# Engineering a minibinder against an Okeania GUN4-like domain-containing protein

The target was a GUN4-like domain-containing protein from Okeania.

Target sequence: MSNLRLNESLRVILSDFLSLCNGLNIDELHKIFSKLHHKNKGLTLLKEIRDILEQDKNQKINISPTYPLPELSILPISIPPIELPIDRQVPQKPEETTILEPNFDPEIYGKLEDFLQKKKWKEADLETMRLMIEIADSIESSNHVPKNRDLITRLDSEDIQKIPDEALKIMDKLWFEYSNGNFGFSVKAKIWCKCKGRPGEFNFSIYKNKFAKYIGWYDGRKWIERYDDFNFSSEAKPGHLPSLSFPDQKNYQINRIRWKETFEVLLPRFFNCGLI

Starting binder sequence: SRYKRELAEKRAIWRRISARSRALALEIHADADPNQEALAYLLGSLKFYYGVYISIVERIFEEAGDGFTSDEIDRVYEEGEAKYKDVVRVITQ

Folding the sequences together gives this model.
């Protein structure tokens, strides 16, 4: 395949993408692009879109799929950087440690342990999410661009990939031991298998109709809608906690989708870490 | 409602992006020595386009409030993700 043909095909796909942006203005696109993976490319593209619309202040994007595109800097003219997922280049996952004893840094995990020891389940759940975010943000790469956590309060696929196996094992051990085996990632993994889920392979029908019902996230009619509606007691169903959910109250349907995505991305990790 | 029409339009565009990205990936892999830089660029672009698509869909659902059922919302996200994952699989084969 010639470079000319390759660039033409990429330009057609870019044109489709620009039509996807129709109906939004530059400020709205800036908010979306600033939250995303590869945001430097997105911000460059946004500057070029702004230059096209400069004379139409606050104009909503309205680009026909057949619109002739100017030469844009996002199209490949030269060899792209070595593999965009720098996180894939850092072997964070194959840390095959079987440290099962309490060999954890109490400065990192001590608050979680204290909450669990005192049966402060809600505080322990919030601390678990805080730890996962903090640990993901602490992992550096050569092209690391820190996320703005004022705008991005959710774990995404990139964040989950950064979390070491050891961190997941420590958090699971704390949840499991202080809940007398009722809670933890390992409990969820065992329940996933009981629900006939394949190890580490997400399936939405099994998730919704078997797994989520078993652990009390879904009752067959309604999902838990608000963070405060989780059962933060020792009487909760096995695997109910940690919730993997966020205390965001603006739109519970969007929160539920983000909640599902967090579980989906973590599920392979529960099996790849050897938690069961 | 206008939100259902807008959503249908965005879903159609995402299907088209997915289909064209998939076809390009297959065309690159048809070479005896596939251009790995082109595949990496396509993957990075697809990830970005998917992220923007999902953000736009989220915005539509936020603005619509109770205008969609949970099942409708689930099907939209499930389709979008399934297309994304299929194209990623073809790119990285």
């Amino acid at each position: 395949m010639s470079n000319l043909r390759l660039n033409e095909s990429l330009r057609v796909i870019l044109s489709d993408f620009l039509s996807l942006c129709n109906g939004l203005n530059i400020d709205e696109l800036h908010k979306i692009f600033s939250k995303l993976h590869h945001k430097n490319k997105g911000l460059t593209l946004l500057k070029e879109i702004r230059d096209i619309l400069e004379q139409d202040k606050n104009q909503k994007i309205n680009i026909s799929p057949t619109y002739p595109l100017p030469e844009l800097s996002i199209l490949p003219i030269s060899i792209p950087p070595i593999e965009l997922p720098i996180d894939r280049q850092v072997p964070q996952k194959p840390e095959e440690t079987t440290i099962l004893e309490p060999n954890f840094d109490p400065e990192i995990y001590g608050k979680l342990e204290d909450f669990l020891q005192k049966k402060k389940w809600k505080e322990a759940d919030l601390e678990t999410m805080r730890l996962m975010i903090e640990i993901a943000d602490s992992i550096e790469s050569s092209n690391h661009v820190p996320k703005n956590r004022d705008l991005i309060t959710r774990l995404d696929s990139e964040d989950i990939q950064k979390i070491p196996d050891e961190a997941l094992k420590i958090m699971d051990k704390l949840w499991f031991e202080y809940s007398n085996g009722n809670f933890g990632f390992s409990v969820k993994a065992k329940i996933w298998c009981k629900c006939k889920g394949r190890p580490g392979e997400f399936n939405f029908s099994i998730y919704k109709n078997k797994f989520a019902k078993y652990i009390g996230w879904y009752d067959g009619r309604k999902w838990i809608e608000r963070y405060d509606d989780f059962n933060f007691s020792s009487e909760a169903k096995p695997g109910h906690l940690p919730s993997l959910s966020f205390p965001d109250q603006k739109n519970y349907q969007i929160n539920r989708i983000r909640w599902k995505e967090t579980f989906e991305v973590l599920l392979p990790r529960f099996f790849n870490c050897g938690l069961i | 409602s206008r939100y259902k029409r807008e959503l249908a339009e965005k879903r159609a565009i995402w299907r088209r992006i997915s289909a064209r990205s998939r076809a390009l990936a297959l065309e690159i892999h048809a070479d005896a020595d596939p251009n790995q830089e082109a595949l990496a660029y396509l993957l990075g672009s697809l990830k970005f386009y998917y992220g923007v698509y999902i953000s736009i869909v989220e915005r539509i659902f936020e603005e619509a409030g109770d205008g969609f059922t949970s099942d409708e919302i689930d099907r939209v996200y499930e389709e979008g993700e399934a297309k994304y994952k299929d194209v990623v699989r073809v790119i990285t084969q």

All structures and binding outcomes described here were predicted by computation, and none was measured in an assay.

## Design 1: E9S + E78K

In the starting binder, E9 in helix 1 made no stable target contact, while E78 in helix 3 rested against target F204. Predicted binding after E9S + E78K was better than at the start, and this design became the baseline.

The binder shifted, and K78 formed a salt bridge with target E261, while bridges to target R258 and K208 disappeared elsewhere. S9 found no partner. The new charge pair may have helped, but its effect could not be separated from the shift or from E9S.

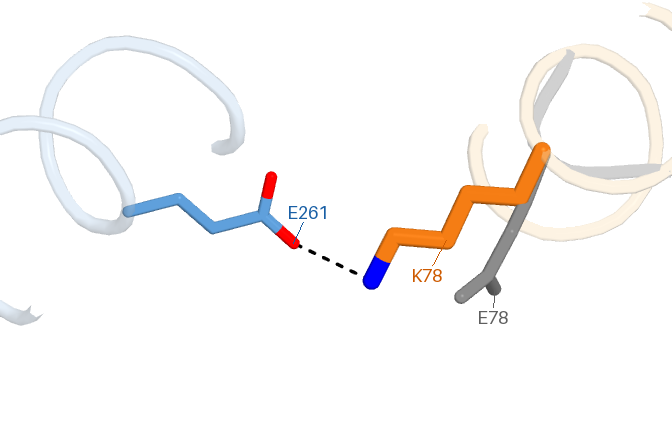
E78K beside target E261, with the old binder laid onto the new pose (old side chain gray, new one orange, target blue). Here and below, any dashes link polar atoms that lie close in one sampled model; a bond that most other predictions lack is treated as absent in the text.

## Design 2: E27D + D66N

Binder E27 in helix 1 lay against target M1 and formed a salt bridge with target R5; loop residue D66 grazed target Q253. E27D + D66N appeared to impair modelled binding, so the baseline stood.

D27 kept both contacts, and N66 brushed target Y252 and Q253. A distant bridge between binder K85 and target E158 was lost, but the local contacts did not explain the decline.

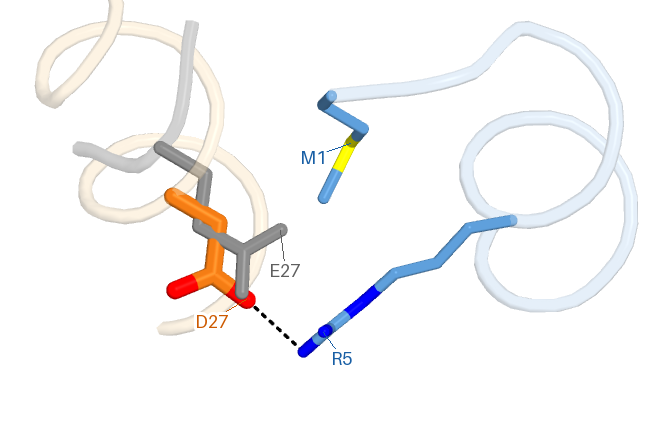
E27D with target M1 and R5.

## Design 3: R16M + L43I + F48Y + R89K

Binder R16 in helix 1 formed a salt bridge with target D16. In helix 2, L43 skimmed target I82, and F48 nestled among target F17, F33, L36 and G42. R89 in helix 3 touched target V145. The variant showed poorer predicted binding and was set aside.

M16 could not sustain the bridge, and Y48 retained only target F17 and L36. I43 had no lasting contact, and K89 just reached target N143. Losing a charge pair and placing a hydroxyl in a nonpolar patch were both plausible costs, though neither was isolated.

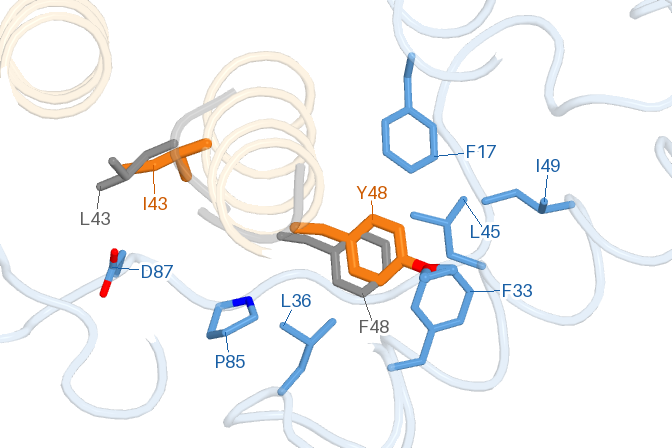
F48Y and L43I, with target residues including F17, F33, L36 and P85.

## Design 4: I73T + E81L

In binder helix 3, I73 contacted target I254, and E81 touched target I152 near the like-charged target D156. As a result of I73T + E81L, predicted affinity was neither appreciably gained nor lost, and the baseline was retained.

The pose shifted, and neither new side chain engaged the target steadily. Relief of charge repulsion may have offset the lost packing.

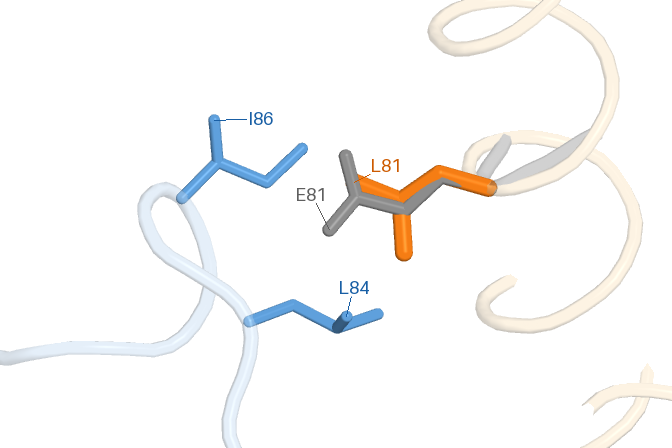
E81L near target L84 and I86, with the old binder laid onto the new pose.

## Design 5: R20P + N35D

Binder R20 in helix 1 lay across target V12, I13 and D16, forming a salt bridge with the last. Loop residue N35 lightly touched target L6. R20P + N35D was expected to weaken the complex and was not kept.

P20 reached only target I13, while D35 stayed at the margin of target L6. Proline lacks both arginine's charge and the amide hydrogen used in helical hydrogen bonding, making R20P the likelier cause.

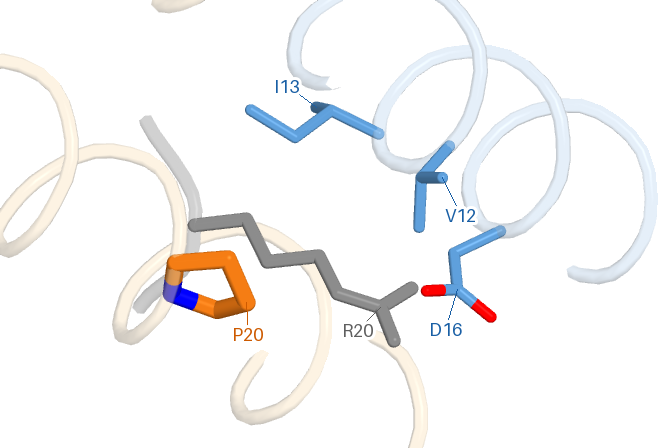
R20P with target V12, I13 and D16.

## Design 6: R20Q + I28T + F61H + K78I

Binder R20 paired with target D16, and K78 with target E261. I28 in helix 1 made glancing contact with target M1 and L6, as did F61 in helix 2 with target N251 and I254. Computed binding after these substitutions was worse than that of the baseline, which remained in place.

In a shifted pose, Q20 kept only target I13, and I78 settled against target F204. T28 grazed target M1, and H61 grazed target E225 and R256. Glutamine suits a helix, so the decline shared with design 5 suggested that arginine's charge and reach mattered, although other substitutions accompanied both changes.

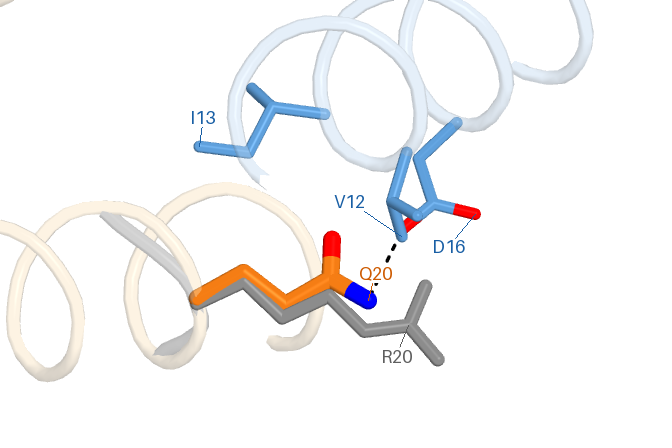
R20Q with target V12, I13 and D16, the old binder laid onto the new pose.

## Design 7: Y53N + D66N + S70D + K78E

Binder Y53 in helix 2 leaned on target L20. D66 and the helix 3 residue S70 both skirted target Q253, with S70 also near target I257, while K78 paired with target E261. The combination appeared to improve predicted binding and became the baseline.

The binder shifted again. N53 still touched target L20, and N66 hydrogen-bonded to target N251. D70 gained a hydrogen bond to target Y252 and a salt bridge with target R256, despite the nearby negative charge of target E225. The restored E78 contacted target F204 and paired with target K208, while binder E58 paired with target K260.

Acidic side chains plausibly suited this cluster of basic residues, though no single substitution could be credited. Both lysine and glutamate at position 78 had now featured in gains, suggesting that the preferred charge depended on the pose.

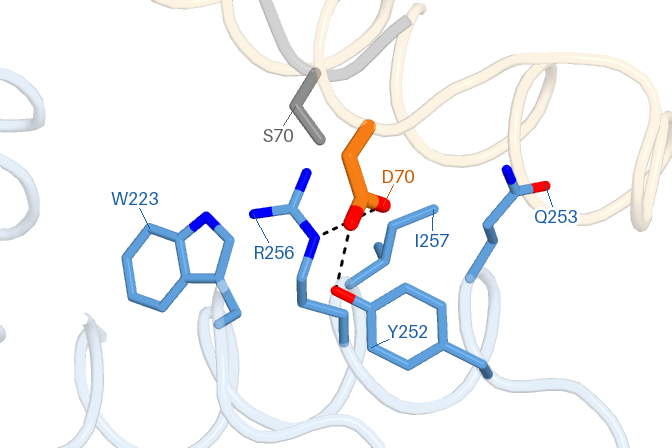
S70D with target W223, Y252, Q253, R256 and I257.

## Design 8: E27D + K85L

Binder E27 still touched target M1 and paired with target R5, while K85 in helix 3 only brushed target N203. The E27D + K85L variant showed better computed binding and was adopted as the baseline.

D27 kept target M1 but lost the salt bridge, and L85 remained marginal. Elsewhere, binder K47 gained packing against target L84, and binder Y77 against target I257, which may have contributed. Because E27D had also appeared in the poorer design 2, the benefit may have come from K85L or the altered context.

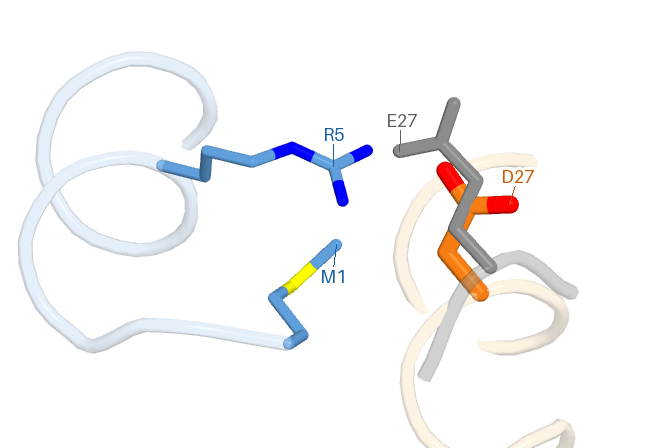
E27D alongside target M1 and R5.

## Design 9: F48M + S55D + D70E + Y77W

In binder helix 2, F48 occupied the patch around target F17 and F33, and S55 touched target I32. In helix 3, D70 engaged target W223, Y252 and R256, and Y77 lay against target F204, I257 and K260. As a result of these substitutions, much predicted affinity was lost, and the design was discarded.

No reliable binding arrangement emerged, so new contacts could not be assigned. Possible causes included removing an aromatic ring, placing a charge beside target I32, and crowding helix 3 with larger side chains.

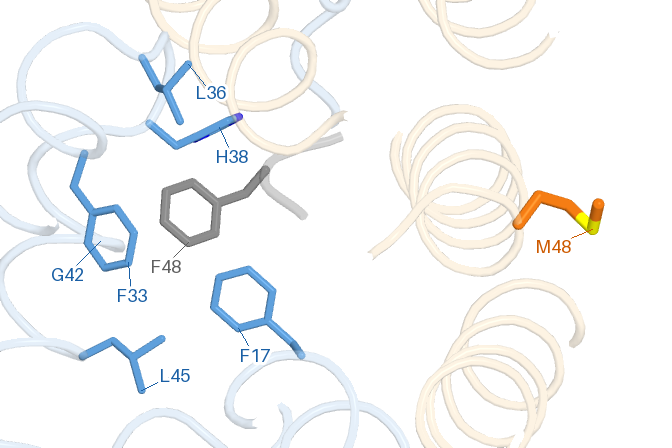
F48M laid onto the earlier design's pose, with target residues including F17, F33, L36 and G42.

## Design 10: E37I + D74M

Binder E37 in helix 2 scarcely reached target I79. D74 in helix 3 touched target F204, formed salt bridges with target K208 and R256, and hydrogen-bonded to target W223. E37I + D74M was expected to weaken the complex greatly, and the baseline was unchanged.

The binder could not be placed with confidence. Methionine cannot reproduce a carboxylate's polar network, so D74M was the more probable cause, although E37I was not excluded.

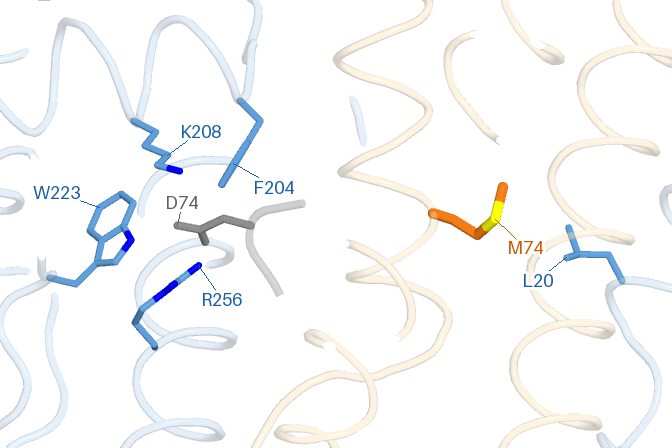
D74M laid onto the earlier design's pose, with target residues including F204, K208, W223 and R256.

## Design 11: R2K + R5A

Binder R2 and R5, at the start of helix 1, had no persistent target contacts. Predicted binding after R2K + R5A was on par with that of the baseline, and the pair was not carried forward.

K2 and A5 likewise stayed clear of the target, consistent with tolerant positions outside the interface.

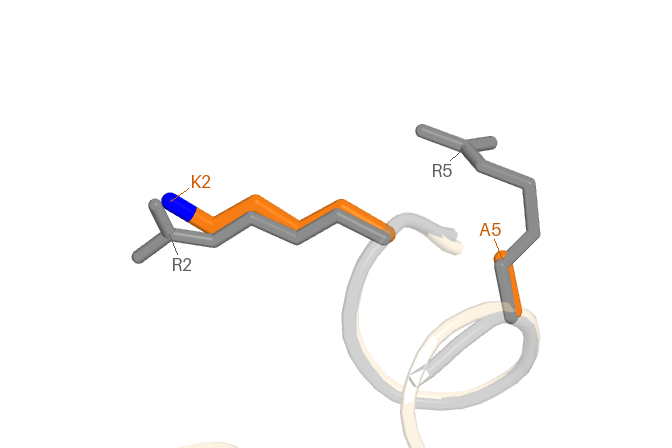
R2K and R5A, with no target residue close enough to be drawn.

## Design 12: D31E + K83A

Binder loop residue D31 hydrogen-bonded to the backbone of target M1, whereas K83 in helix 3 had no regular partner. D31E + K83A appeared to have essentially no effect on modelled binding and was not adopted.

E31 preserved the hydrogen bond and added packing against target M1; A83 remained unengaged. Contacts with target L6 and L84 lapsed elsewhere, perhaps balancing that addition.

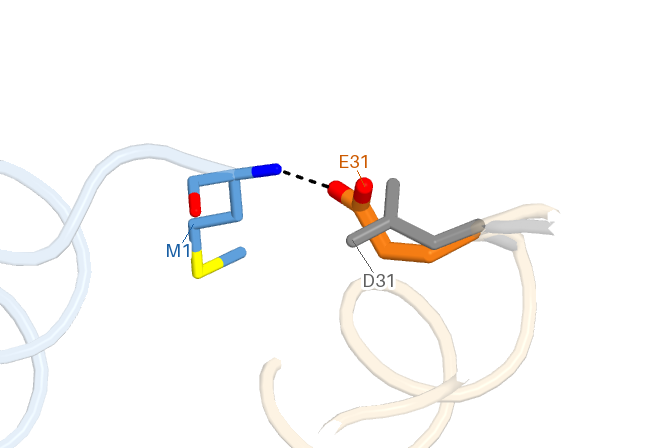
D31E with target M1.

## Design 13: A32P + D70S

Binder loop residue A32 made no sustained contact. D70 lay against target W223, hydrogen-bonded to target Y252 and paired with target R256. The A32P + D70S variant showed about the same predicted binding, so the baseline stayed.

P32 remained off the interface, and S70 held only a hydrogen bond to target R256. Aspartate therefore seemed dispensable here, perhaps because repulsion from target E225 offset its extra contacts. This cautioned against crediting design 7 to S70D alone.

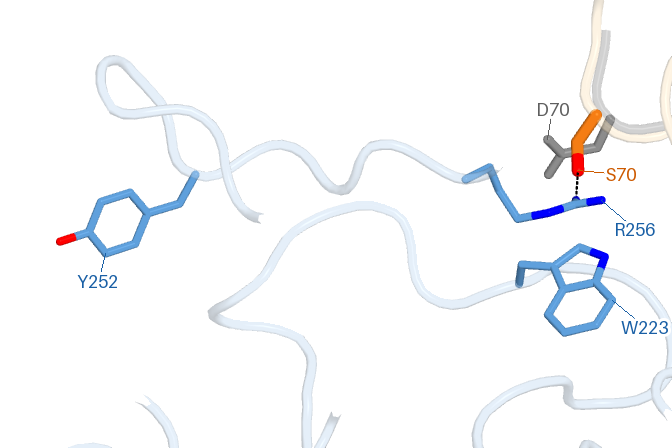
D70S with target W223, Y252 and R256.

## Design 14: L43A + Y77F

Binder L43 grazed target I82, and Y77 rested on target F204, I257 and K260. As a result of L43A + Y77F, computed affinity fell sharply, and the pair was rejected.

The binder adopted a different pose. A43 made no stable contact, while F77 kept tyrosine's partners and added target R256, so these contacts did not explain the size of the loss. The leucine may have supported the binder's fold, or the hydroxyl may have favored the earlier pose.

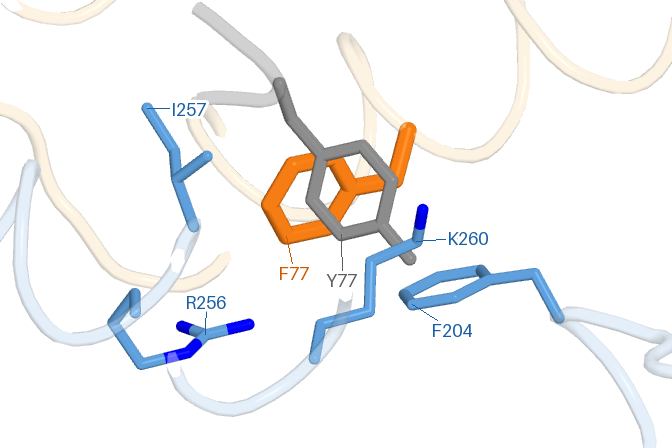
Y77F with target F204, R256, I257 and K260, the old binder laid onto the new pose.

## The final design and what the target favored

Design 8 was the best overall, with far better predicted binding than the start. It carried E9S + E27D + Y53N + D66N + S70D + K85L, position 78 having returned to glutamate.

Final binder sequence: SRYKRELASKRAIWRRISARSRALALDIHADADPNQEALAYLLGSLKFYYGVNISIVERIFEEAGNGFTDDEIDRVYEEGEAKYLDVVRVITQ

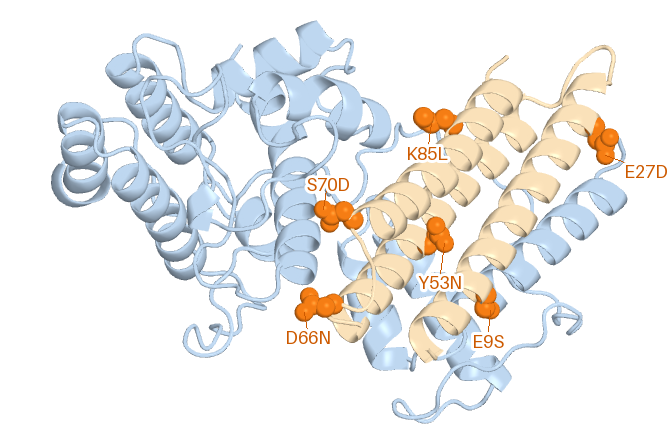
The final complex, with the target pale blue, the binder pale orange and side chains that differ from the start as orange spheres.

The predictions favored a binder spanning two target surfaces. On the first, nonpolar and aromatic binder residues I17, L24, F48, Y49, V52 and I56 covered target L10, I13, F17, L20, I32 and F33. Alongside them, binder R16 and R20 paired with target D16, and binder R59 with target E28.

On the second, the models favored acidic side chains facing target K208, R256 and K260, supplied by binder D74, E78 and E58, with binder Y77 against target F204 and I257. Binder position 70 accepted aspartate or serine, and positions 2, 5, 31, 32 and 83 tolerated the substitutions tried.

The predictions argued against removing the charge of binder R20 or D74, or replacing binder F48, Y77 or possibly L43, even with similar residues. Because every design combined substitutions, these preferences remained inferences.